The starting design is an antibody Fv modelled against a fungal SCP2 domain-containing protein. Structures and binding effects are all computed, and none has been measured experimentally.

Target: MSDVKVPGFQASELIAGLQTAFGKYSDTEKQAEIKKNNGIFELQVTNDKKETATWTIDLKKTGTVYKGKAQPKADVTIILSDATLMELASGKLNGQKAYMTGKLKTRGNMMLATKLDGVLKGAKAKL

Starting design: VH: EVQLVESGGGLIQPGGSLRLSCAASGLTFSDYMDSWVRQAPGKGLEWVSVIINRDMFRYADSVKGRFTISRDNSKNTLYLQMNSLRAEDTAVYYCARQESFGFSWGQGTLVTVSS VL: DIQMTQSPSSLSASVGDRVTITCQASQDDGVYPNWYQQKPGKAPKLLIYDEDTLQTGVPSRFSGSGSGTDFTFTISSLQPEDIATYYCQQSVALPLTFGQGTRLEIK

Structure prediction before any mutation:
Amino acid sequence: MSDVKVPGFQASELIAGLQTAFGKYSDTEKQAEIKKNNGIFELQVTNDKKETATWTIDLKKTGTVYKGKAQPKADVTIILSDATLMELASGKLNGQKAYMTGKLKTRGNMMLATKLDGVLKGAKAKL
Amino acid sequence: EVQLVESGGGLIQPGGSLRLSCAASGLTFSDYMDSWVRQAPGKGLEWVSVIINRDMFRYADSVKGRFTISRDNSKNTLYLQMNSLRAEDTAVYYCARQESFGFSWGQGTLVTVSS
Amino acid sequence: DIQMTQSPSSLSASVGDRVTITCQASQDDGVYPNWYQQKPGKAPKLLIYDEDTLQTGVPSRFSGSGSGTDFTFTISSLQPEDIATYYCQQSVALPLTFGQGTRLEIK
């Protein structure tokens, strides 16, 4: 697996875990997640030192996670803090509430963005 | 496609109240984002309010404290309670449902606030 | 709040002309605007979403482009039925603000 960790981000362990969880999916399970989400999520994450890291979750074609900008173009780009991403993954915050309160901003398919917490929580369970 | 029909507009004096309704046809789920958007005569579009559910909603600063958005999911109906109406609230009010991309719009209902 | 500044406020062009309308966002937060067409007495109609993607059934003469804070809506060959007011809208953050509109007329 390629290394998706970026120093200085709490999200690094979360994203690495997501990559590992997707690697454990059977082809049938991967296709189910792709059918369920049918989207490429680009995450632009900012830490408490104002540094930015970008990750892509491809739940449209490949069922994979990688570091960097989406290729092909993301269906949604989600802009949020490292802390907010961890709250979404832990279930302390759902995506709709995060959007409503300004804790995340979106570009592209807004309704897809509000489902990010489900994507993160599902993968966490596989760890 | 959802079809949206607004009602409840009319002529009202400043300080008065009106309640707008927007009936949606077709199947719906409780987590839709529904909005009110208004357009003063000869002016542009202004977003007024959004609701996801009974606990998650937001207002434009121009209407905070005077307008209340609500939704009855069993009736698939969106509401806007408008209190303390002012002349600058005169507009066509559209309900709009967030699709995956952009809004599905109703045809609008006219609210005129005048002495 | 993200403000959308649209220009020109009105535009007159001949059938067959290339028409360009611009929209500028007050913040570079990855804004990718939607574009709406509104004919008199009618609700707005979505033409372009996510900056450059045509809504189903929209003629290919309509297009969108841009980057950063500067976005462009183009009609490649103006048709008589394109008389309308056009609006950009940002959908990045609440409130979901619109540009002031561009009234397009045929000479």
């Amino acid at each position: 697996m390629s290394d998706v960790k970026v120093p200085g981000f709490q999200a690094s362990e979360l994203i690495a875990g997501l990559q590992t969880a997707f690697g454990k999916y059977s082809d049938t399970e991967k296709q189910a997640e792709i059918k369920k989400n049918n989207g490429i999520f680009e995450l632009q994450v900012t830490n408490d030192k104002k540094e930015t890291a970008t990750w892509t979750i491809d739940l449209k074609k490949t069922g994979t996670v990688y570091k960097g900008k989406a290729q092909p173009k993301a269906d949604v780009t989600i802009i949020l803090s490292d802390a907010t991403l961890m709250e979404l993954a832990s279930g302390k915050l759902n995506g709709q509430k995060a959007y409503m309160t300004g804790k995340l901003k979106t570009r592209g398919n807004m309704m897809l963005a509000t489902k990010l917490d489900g994507v993160l929580k599902g993968a966490k369970a596989k760890l | 496609e959802v079809q949206l029909v607004e009602s409840g507009g009319g002529l009202i004096q400043p300080g008065g109240s009106l309640r707008l309704s927007c009936a949606a046809s077709g199947l719906t789920f409780s987590d839709y984002m529904d909005s009110w958007v208004r357009q003063a005569p000869g002016k542009g579009l202004e977003w007024v309010s959004v609701i996801i559910n009974r606990d998650m909603f937001r207002y434009a600063d121009s209407v905070k404290g005077r307008f209340t958005i609500s939704r009855d999911n069993s009736k698939n109906t969106l509401y806007l309670q408008m209190n303390s109406l002012r002349a600058e609230d005169t507009a066509v009010y559209y309900c709009a449902r967030q699709e995956s991309f952009g809004f599905s719009w109703g045809q609008g209902t006219l609210v005129t606030v005048s002495s | 709040d993200i403000q959308m500044t649209q220009s020109p406020s009105s535009l007159s062009a001949s059938v067959g002309d290339r028409v360009t309308i611009t929209c500028q966002a007050s913040q570079d937060d990855g804004v990718y605007p939607n574009w709406y067409q509104q004919k008199p007495g009618k609700a707005p109609k979505l033409l372009i979403y996510d900056e450059d993607t045509l809504q189903t059934g929209v003629p290919s003469r309509f297009s969108g482009s841009g980057s950063g804070t500067d976005f462009t809506f183009t009609i490649s060959s103006l048709q008589p039925e394109d008389i309308a007011t056009y609006y950009c809208q940002q959908s990045v953050a609440l409130p979901l603000t619109f540009g002031q509109g561009t009234r397009l007329e045929i000479k």

Numbering is sequential along each chain. Heavy-chain Met33, Val50, Ile52 and Met56, together with light-chain Leu94, cover a helical patch formed by the target's Gln96, Tyr99 and Met100. In CDR-H3, heavy-chain Gln98 and Phe101 rest against target Met110 and Asn109, respectively. Light-chain Val92 forms a backbone hydrogen bond with target Thr106, on a strand where light-chain Tyr32 meets target Arg107. Salt bridges join light-chain Asp29 to target Lys105 and light-chain Asp50 to target Lys73.

Heavy-chain Q98F with light-chain D52Q gives a tie with the starting design in predicted binding. The CDR-H3 phenylalanine lies against target Met110 as the glutamine did, and light-chain position 52 makes no lasting contact with either side chain. The ring appears to add little, and the starting design is retained.

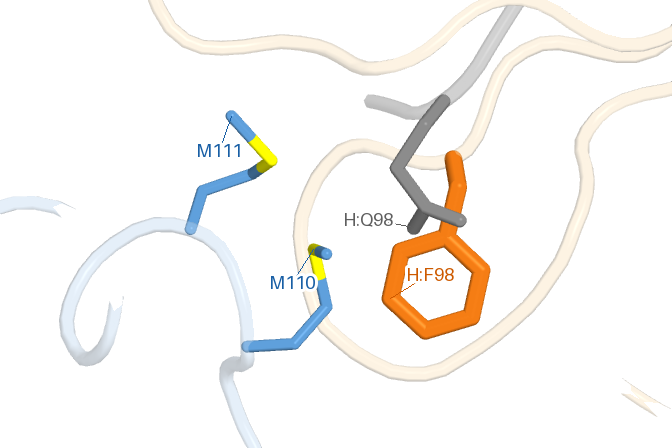
Heavy-chain Q98F with target Met110 and Met111; in the close-ups, old side chains are gray, new ones orange and target residues blue. In every panel, a dashed line is a polar contact in that particular model; only those that persist from model to model count as bonds in the text.

The heavy-chain F101Y substitution is predicted to enhance affinity for the target. The phenylalanine touched target Asn109, whereas the tyrosine also reaches Gly108. A ring with a polar tip plausibly suits this loop, which offers backbone groups rather than a large nonpolar surface. This variant becomes the best design so far.

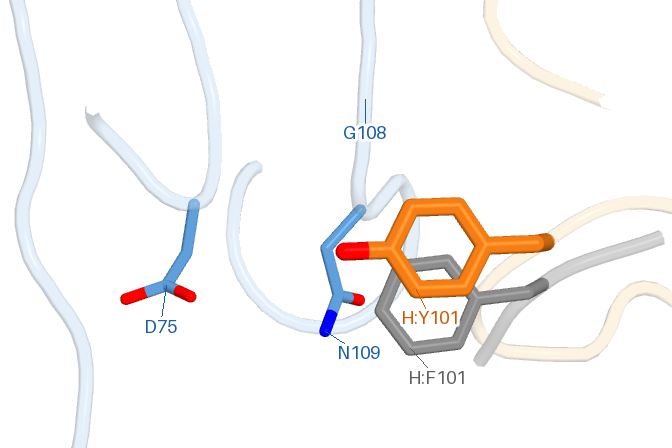
Heavy-chain F101Y with target Asp75, Gly108 and Asn109.

When heavy-chain Y101D and light-chain L94N are introduced, the modelled complex is weaker. The aspartate loses the tyrosine's contacts, and neighboring heavy-chain Ser100 loses its hydrogen bonds to target Asn109 and Met110. In CDR-L3, the asparagine still meets target Tyr99 but no longer Met100. Both changes replace a packing side chain with a small polar one, so either could be responsible, and neither is kept.

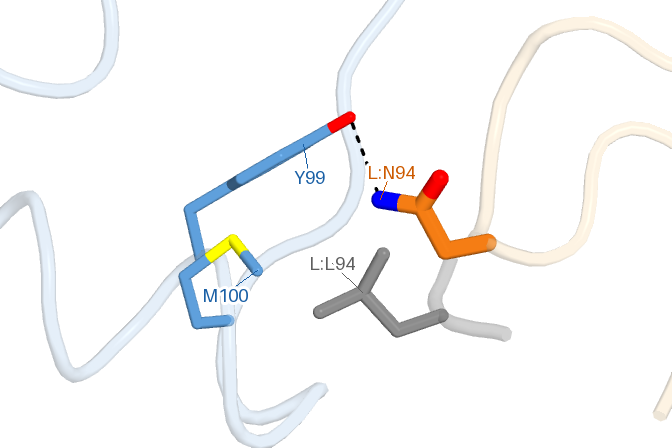
Light-chain L94N with target Tyr99 and Met100.

Heavy-chain D31N with light-chain D29L and Y32D loses to the best design so far in predicted binding. The CDR-H1 asparagine gains a backbone hydrogen bond to target Gln96. In CDR-L1, however, leucine cannot reproduce the salt bridge to target Lys105, and the short aspartate makes no lasting contact where tyrosine lay against target Arg107. These losses probably outweigh the gain.

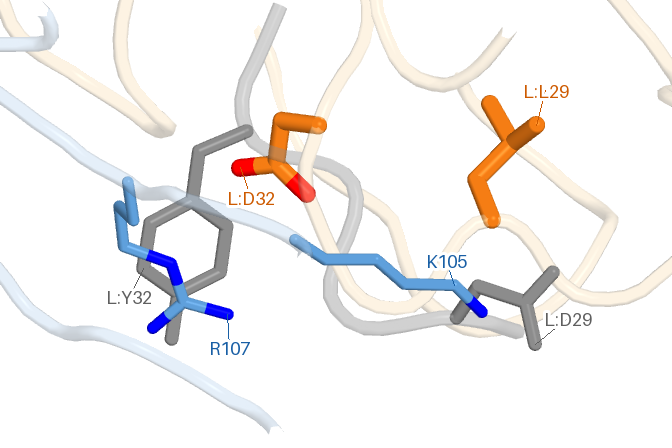
Light-chain D29L and Y32D with target Lys105 and Arg107.

The light-chain G30N, S91N and A93Q substitutions are together predicted to be roughly neutral for affinity. Light-chain Asn30 only grazes target Arg107, as the glycine did. Light-chain Asn91 keeps a backbone hydrogen bond to target Tyr99 and adds contact with Met110, while light-chain Gln93 hydrogen-bonds to target Lys105. The added contacts bring no clear benefit, and the variant is set aside.

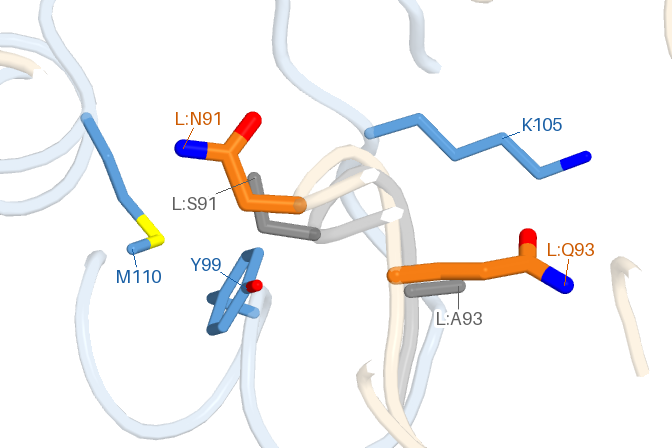
Light-chain S91N and A93Q with target Tyr99, Lys105 and Met110.

With heavy-chain E99F and light-chain D29F, the complex is predicted to be much weaker. The variant cannot be placed reliably on the target, so its contacts cannot be interpreted. Previously, the CDR-H3 glutamate only brushed target Met110 and Met111, while the aspartate paired with target Lys105. Loss of that charge pair or the bulk of either ring may contribute.

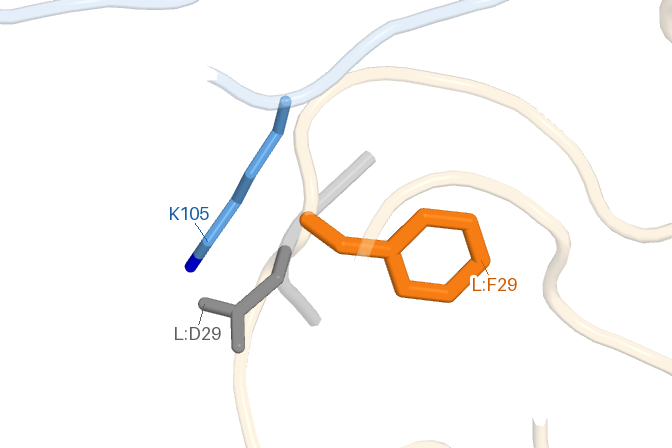
Light-chain D29F with target Lys105.

For heavy-chain N53S with light-chain Y32R and A93Q, the predicted advantage goes to the variant. Light-chain Gln93 both packs against and hydrogen-bonds to target Lys105. Light-chain Arg32 preserves the tyrosine's contact with target Arg107, despite bringing a positive charge near target Lys73, and heavy-chain Ser53 makes no lasting contact. A93Q also appeared in a tie, and the contacts do not clearly explain the gain. All three changes are carried forward.

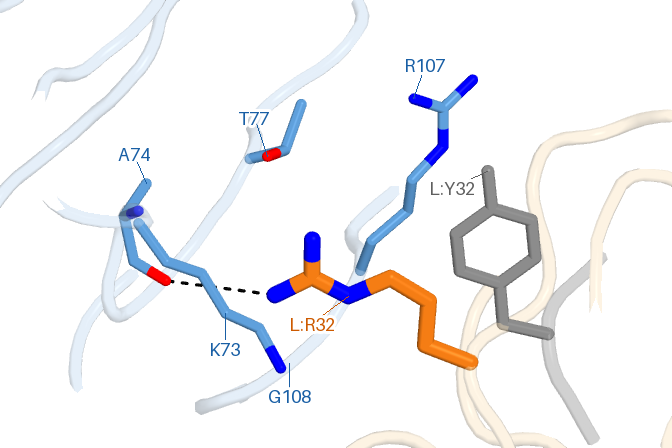
Light-chain Y32R with target Lys73, Ala74, Thr77, Arg107 and Gly108.

The heavy-chain D55S, M56G and F57L substitutions in CDR-H2 are predicted to enhance affinity. Glycine gives up the methionine's contacts with target Gln96 and Lys97, and leucine remains as peripheral as the phenylalanine was. However, heavy-chain Ser55 now meets target Gln96 and Met100, Ser53 of the same loop hydrogen-bonds to target Gln96, and the heavy-chain Arg54 backbone bonds to target Asn94 and Gln96. Smaller side chains seem to let the loop settle against the helix. This becomes the best design so far.

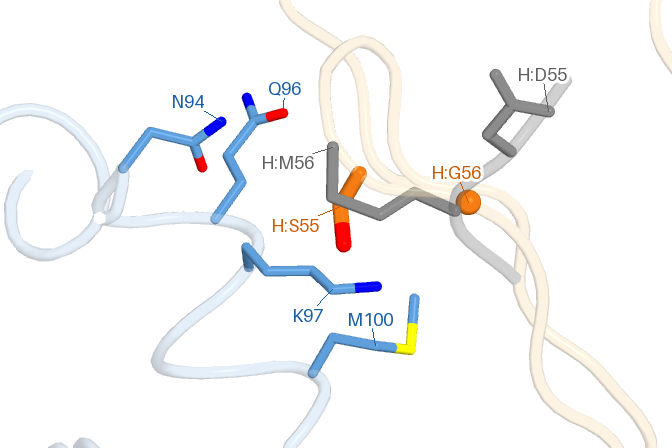
Heavy-chain M56G and D55S with target Asn94, Gln96, Lys97 and Met100.

When heavy-chain E99N and light-chain R32Y and D50Y are introduced, the modelled complex is much weaker. Heavy-chain position 99 remains marginal, and light-chain Tyr32 keeps contact with target Arg107. In CDR-L2, light-chain Tyr50 spreads over target Lys73, Arg107 and Gly108 but forfeits the salt bridge to Lys73. Removing an acid from this basic patch is a plausible cause, although the other changes may share in the loss.

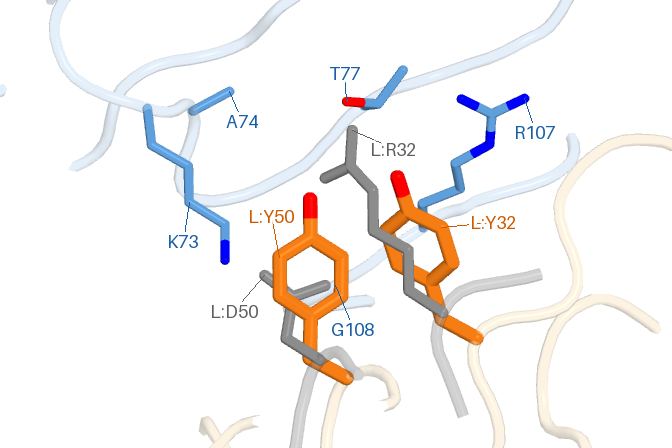
Light-chain D50Y and R32Y with target Lys73, Ala74, Thr77, Arg107 and Gly108.

Heavy-chain G56T falls behind the best design so far in predicted binding. Threonine makes fuller contact with target Met100, but the hydrogen bonds from heavy-chain Ser53 to target Gln96 and from heavy-chain Arg54 to target Asn94 disappear. This single change suggests that glycine allows a loop shape worth more than the added packing, and glycine stays.

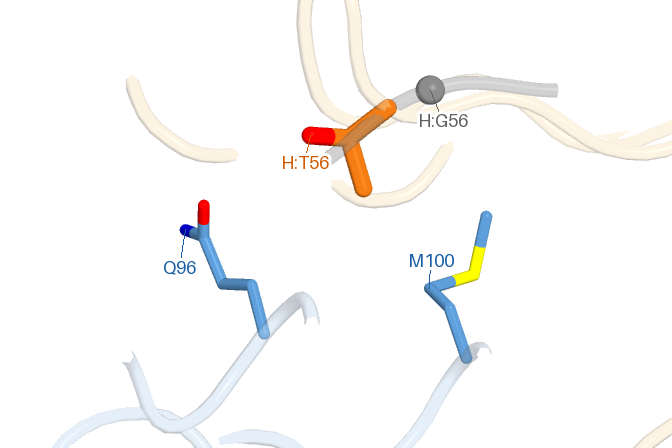
Heavy-chain G56T with target Gln96 and Met100.

The heavy-chain S55Y and light-chain L94W substitutions are predicted to reduce affinity sharply. The tyrosine hydrogen-bonds to target Asn94 and touches Gln96, while the tryptophan meets the same target residues as the leucine, Tyr99 and Met100. The hydrogen bonds lost with G56T are lost again, along with contact between heavy-chain Met33 and target Tyr99. One or both rings may push the binder out of position on the helix.

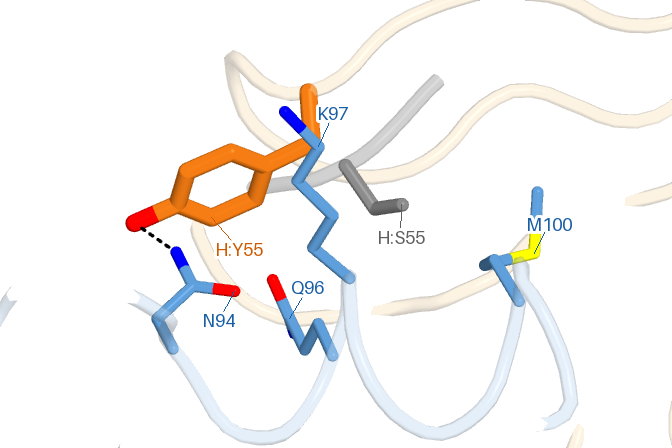
Heavy-chain S55Y with target Asn94, Gln96, Lys97 and Met100.

When light-chain G30N and E51A are introduced, the complex is predicted to be tighter. The asparagine keeps the backbone hydrogen bond that glycine now makes to target Arg107 and adds contact with target Ile79. Light-chain position 51 has no lasting contact before or after. Heavy-chain Ser55 and Gln98 gain hydrogen bonds to target Gln96 and the Gly108 backbone, respectively, while heavy-chain Arg54 loses its bonds. G30N was earlier part of a tie, so the gain may depend on its new surroundings or on E51A. Both are carried forward.

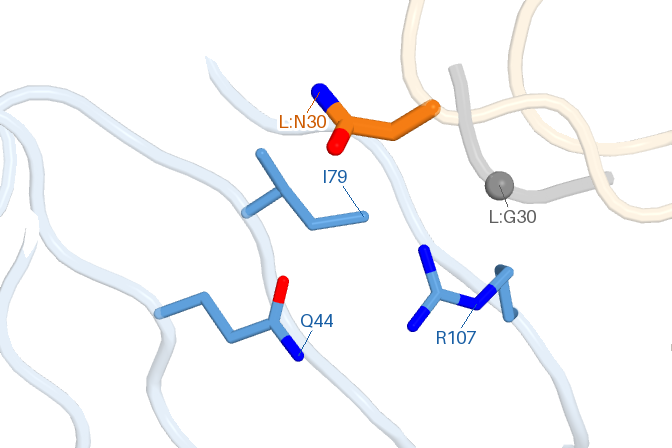
Light-chain G30N with target Gln44, Ile79 and Arg107.

For heavy-chain F29L and Q98H with light-chain N30F, predicted binding favors the best design so far. Heavy-chain position 29 stays out of contact. The histidine touches target Met110 but lacks the glutamine's hydrogen bonds to the backbone of target Gly108 and Met110. Light-chain Phe30 covers target Ile79 and Arg107 without the backbone bond to Arg107. Trading hydrogen bonds for packing appears unfavorable here.

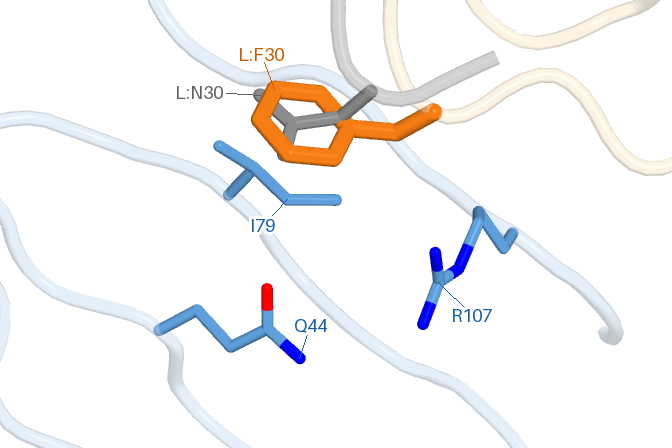
Light-chain N30F with target Gln44, Ile79 and Arg107.

The light-chain L94P substitution is predicted to reduce affinity greatly. Proline still touches target Tyr99 and Met100, but hydrogen bonds to the target from heavy-chain Ser55, Gln98 and Tyr101 are lost. Its constrained backbone may reshape CDR-L3 and shift the whole Fv, so that keeping the same local partners is not enough. Leucine is retained.

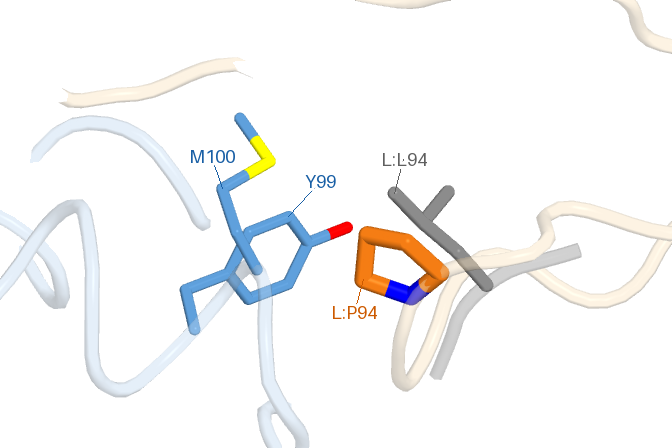
Light-chain L94P with target Tyr99 and Met100.

With heavy-chain D31Y, M33S and I52H, the modelled complex is far weaker. The tyrosine reaches a new area of the target that includes Lys36, Asn37, Leu112 and Lys115. The serine, however, loses target Tyr99 and only skims Met110, and the histidine gains target Tyr99 but gives up Gln96 and Met100. New contacts at the rim apparently cannot make up for thinner hydrophobic packing at the center.

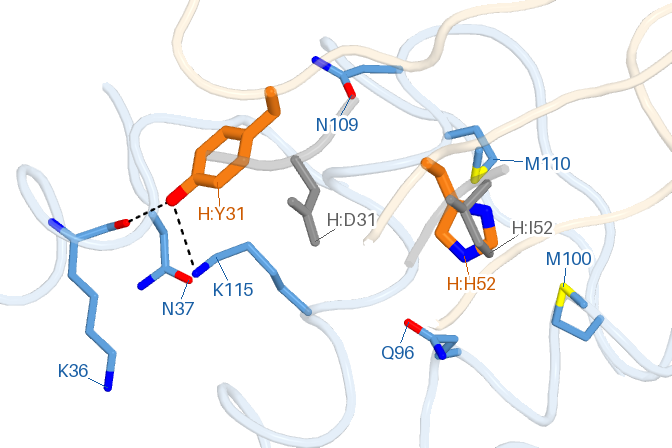
Heavy-chain I52H and D31Y with target Lys36, Asn37, Gln96, Met100, Asn109, Met110 and Lys115.

Heavy-chain G56L with light-chain N30W and S91A trails the best design so far in predicted binding. The tryptophan keeps the asparagine's contacts with target Ile79 and Arg107, and the alanine forms a backbone hydrogen bond to target Tyr99. The leucine meets target Gln96 and Lys97, but heavy-chain Ser53 and Ser55 both lose their bonds to Gln96. The resemblance to G56T suggests that the leucine contributes to the decline.

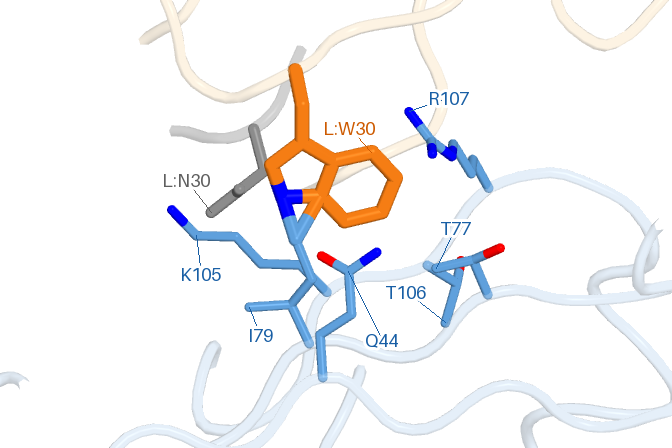
Light-chain N30W with target Gln44, Thr77, Ile79, Lys105, Thr106 and Arg107.

The heavy-chain S55G, Q98G and Y101L substitutions are predicted to lower affinity substantially. Heavy-chain Gly55 still bonds to target Gln96, now through its backbone, but Gly98 of the same chain loses the glutamine's hydrogen bonds. The leucine makes no lasting contact, whereas the tyrosine lay against target Lys73, Arg107 and Gly108 and bonded to the backbone of target Ala74. The loss of these CDR-H3 anchors is the likeliest explanation.

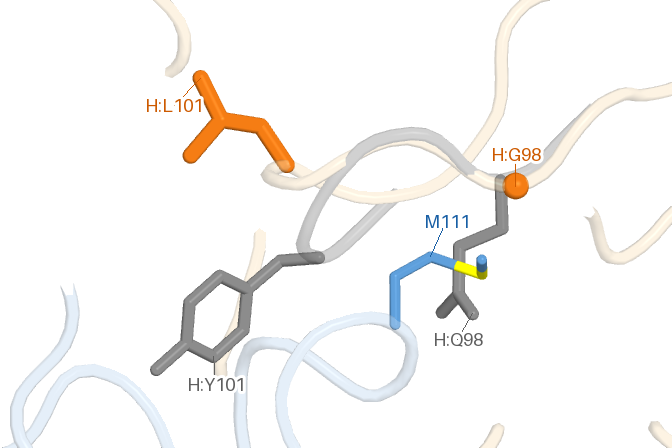
Heavy-chain Y101L and Q98G with target Met111, with the previous binder superposed on the new pose.

The best design overall carries heavy-chain N53S, D55S, M56G, F57L and F101Y, and light-chain G30N, Y32R, E51A and A93Q. It is predicted to bind far better than the starting design, and its interface is modelled with confidence.

Final design: VH: EVQLVESGGGLIQPGGSLRLSCAASGLTFSDYMDSWVRQAPGKGLEWVSVIISRSGLRYADSVKGRFTISRDNSKNTLYLQMNSLRAEDTAVYYCARQESYGFSWGQGTLVTVSS VL: DIQMTQSPSSLSASVGDRVTITCQASQDDNVRPNWYQQKPGKAPKLLIYDADTLQTGVPSRFSGSGSGTDFTFTISSLQPEDIATYYCQQSVQLPLTFGQGTRLEIK

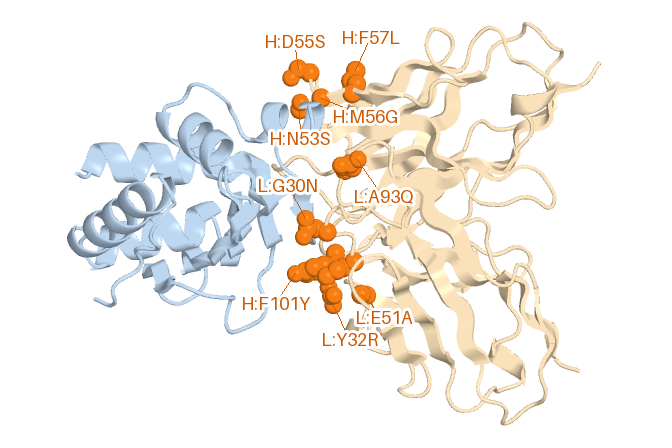
The final complex, with the target in pale blue, the binder in pale orange and side chains that differ from the start as orange spheres.

The predictions favor a hydrophobic center, with heavy-chain Met33 and Ile52 and light-chain Leu94 covering the target's Tyr99, Met100, Met110 and Met111. Beside it, they favor a compact CDR-H2, in which heavy-chain Gly56 accompanies serines at 53 and 55 that hydrogen-bond to target Gln96. In CDR-H3, the preference is for tyrosine at heavy-chain 101, combining a ring with a hydrogen bond, and for keeping glutamine at 98 against the target's backbone, although phenylalanine there was part of an early tie.

On the target's basic face, the predictions favor aspartates at light-chain 29 and 50, opposite target Lys105 and Lys73. Target Arg107 is met by light-chain Asn30 and by a long side chain at light-chain 32, and light-chain Val92 pairs with the backbone of target Thr106. The clearest things to avoid are proline at light-chain 94 and replacement of heavy-chain Gly56, each supported by a single change. Combined changes also argue against removing the salt bridges, making the center more polar, or adding bulky rings that gain contacts at the expense of existing hydrogen bonds.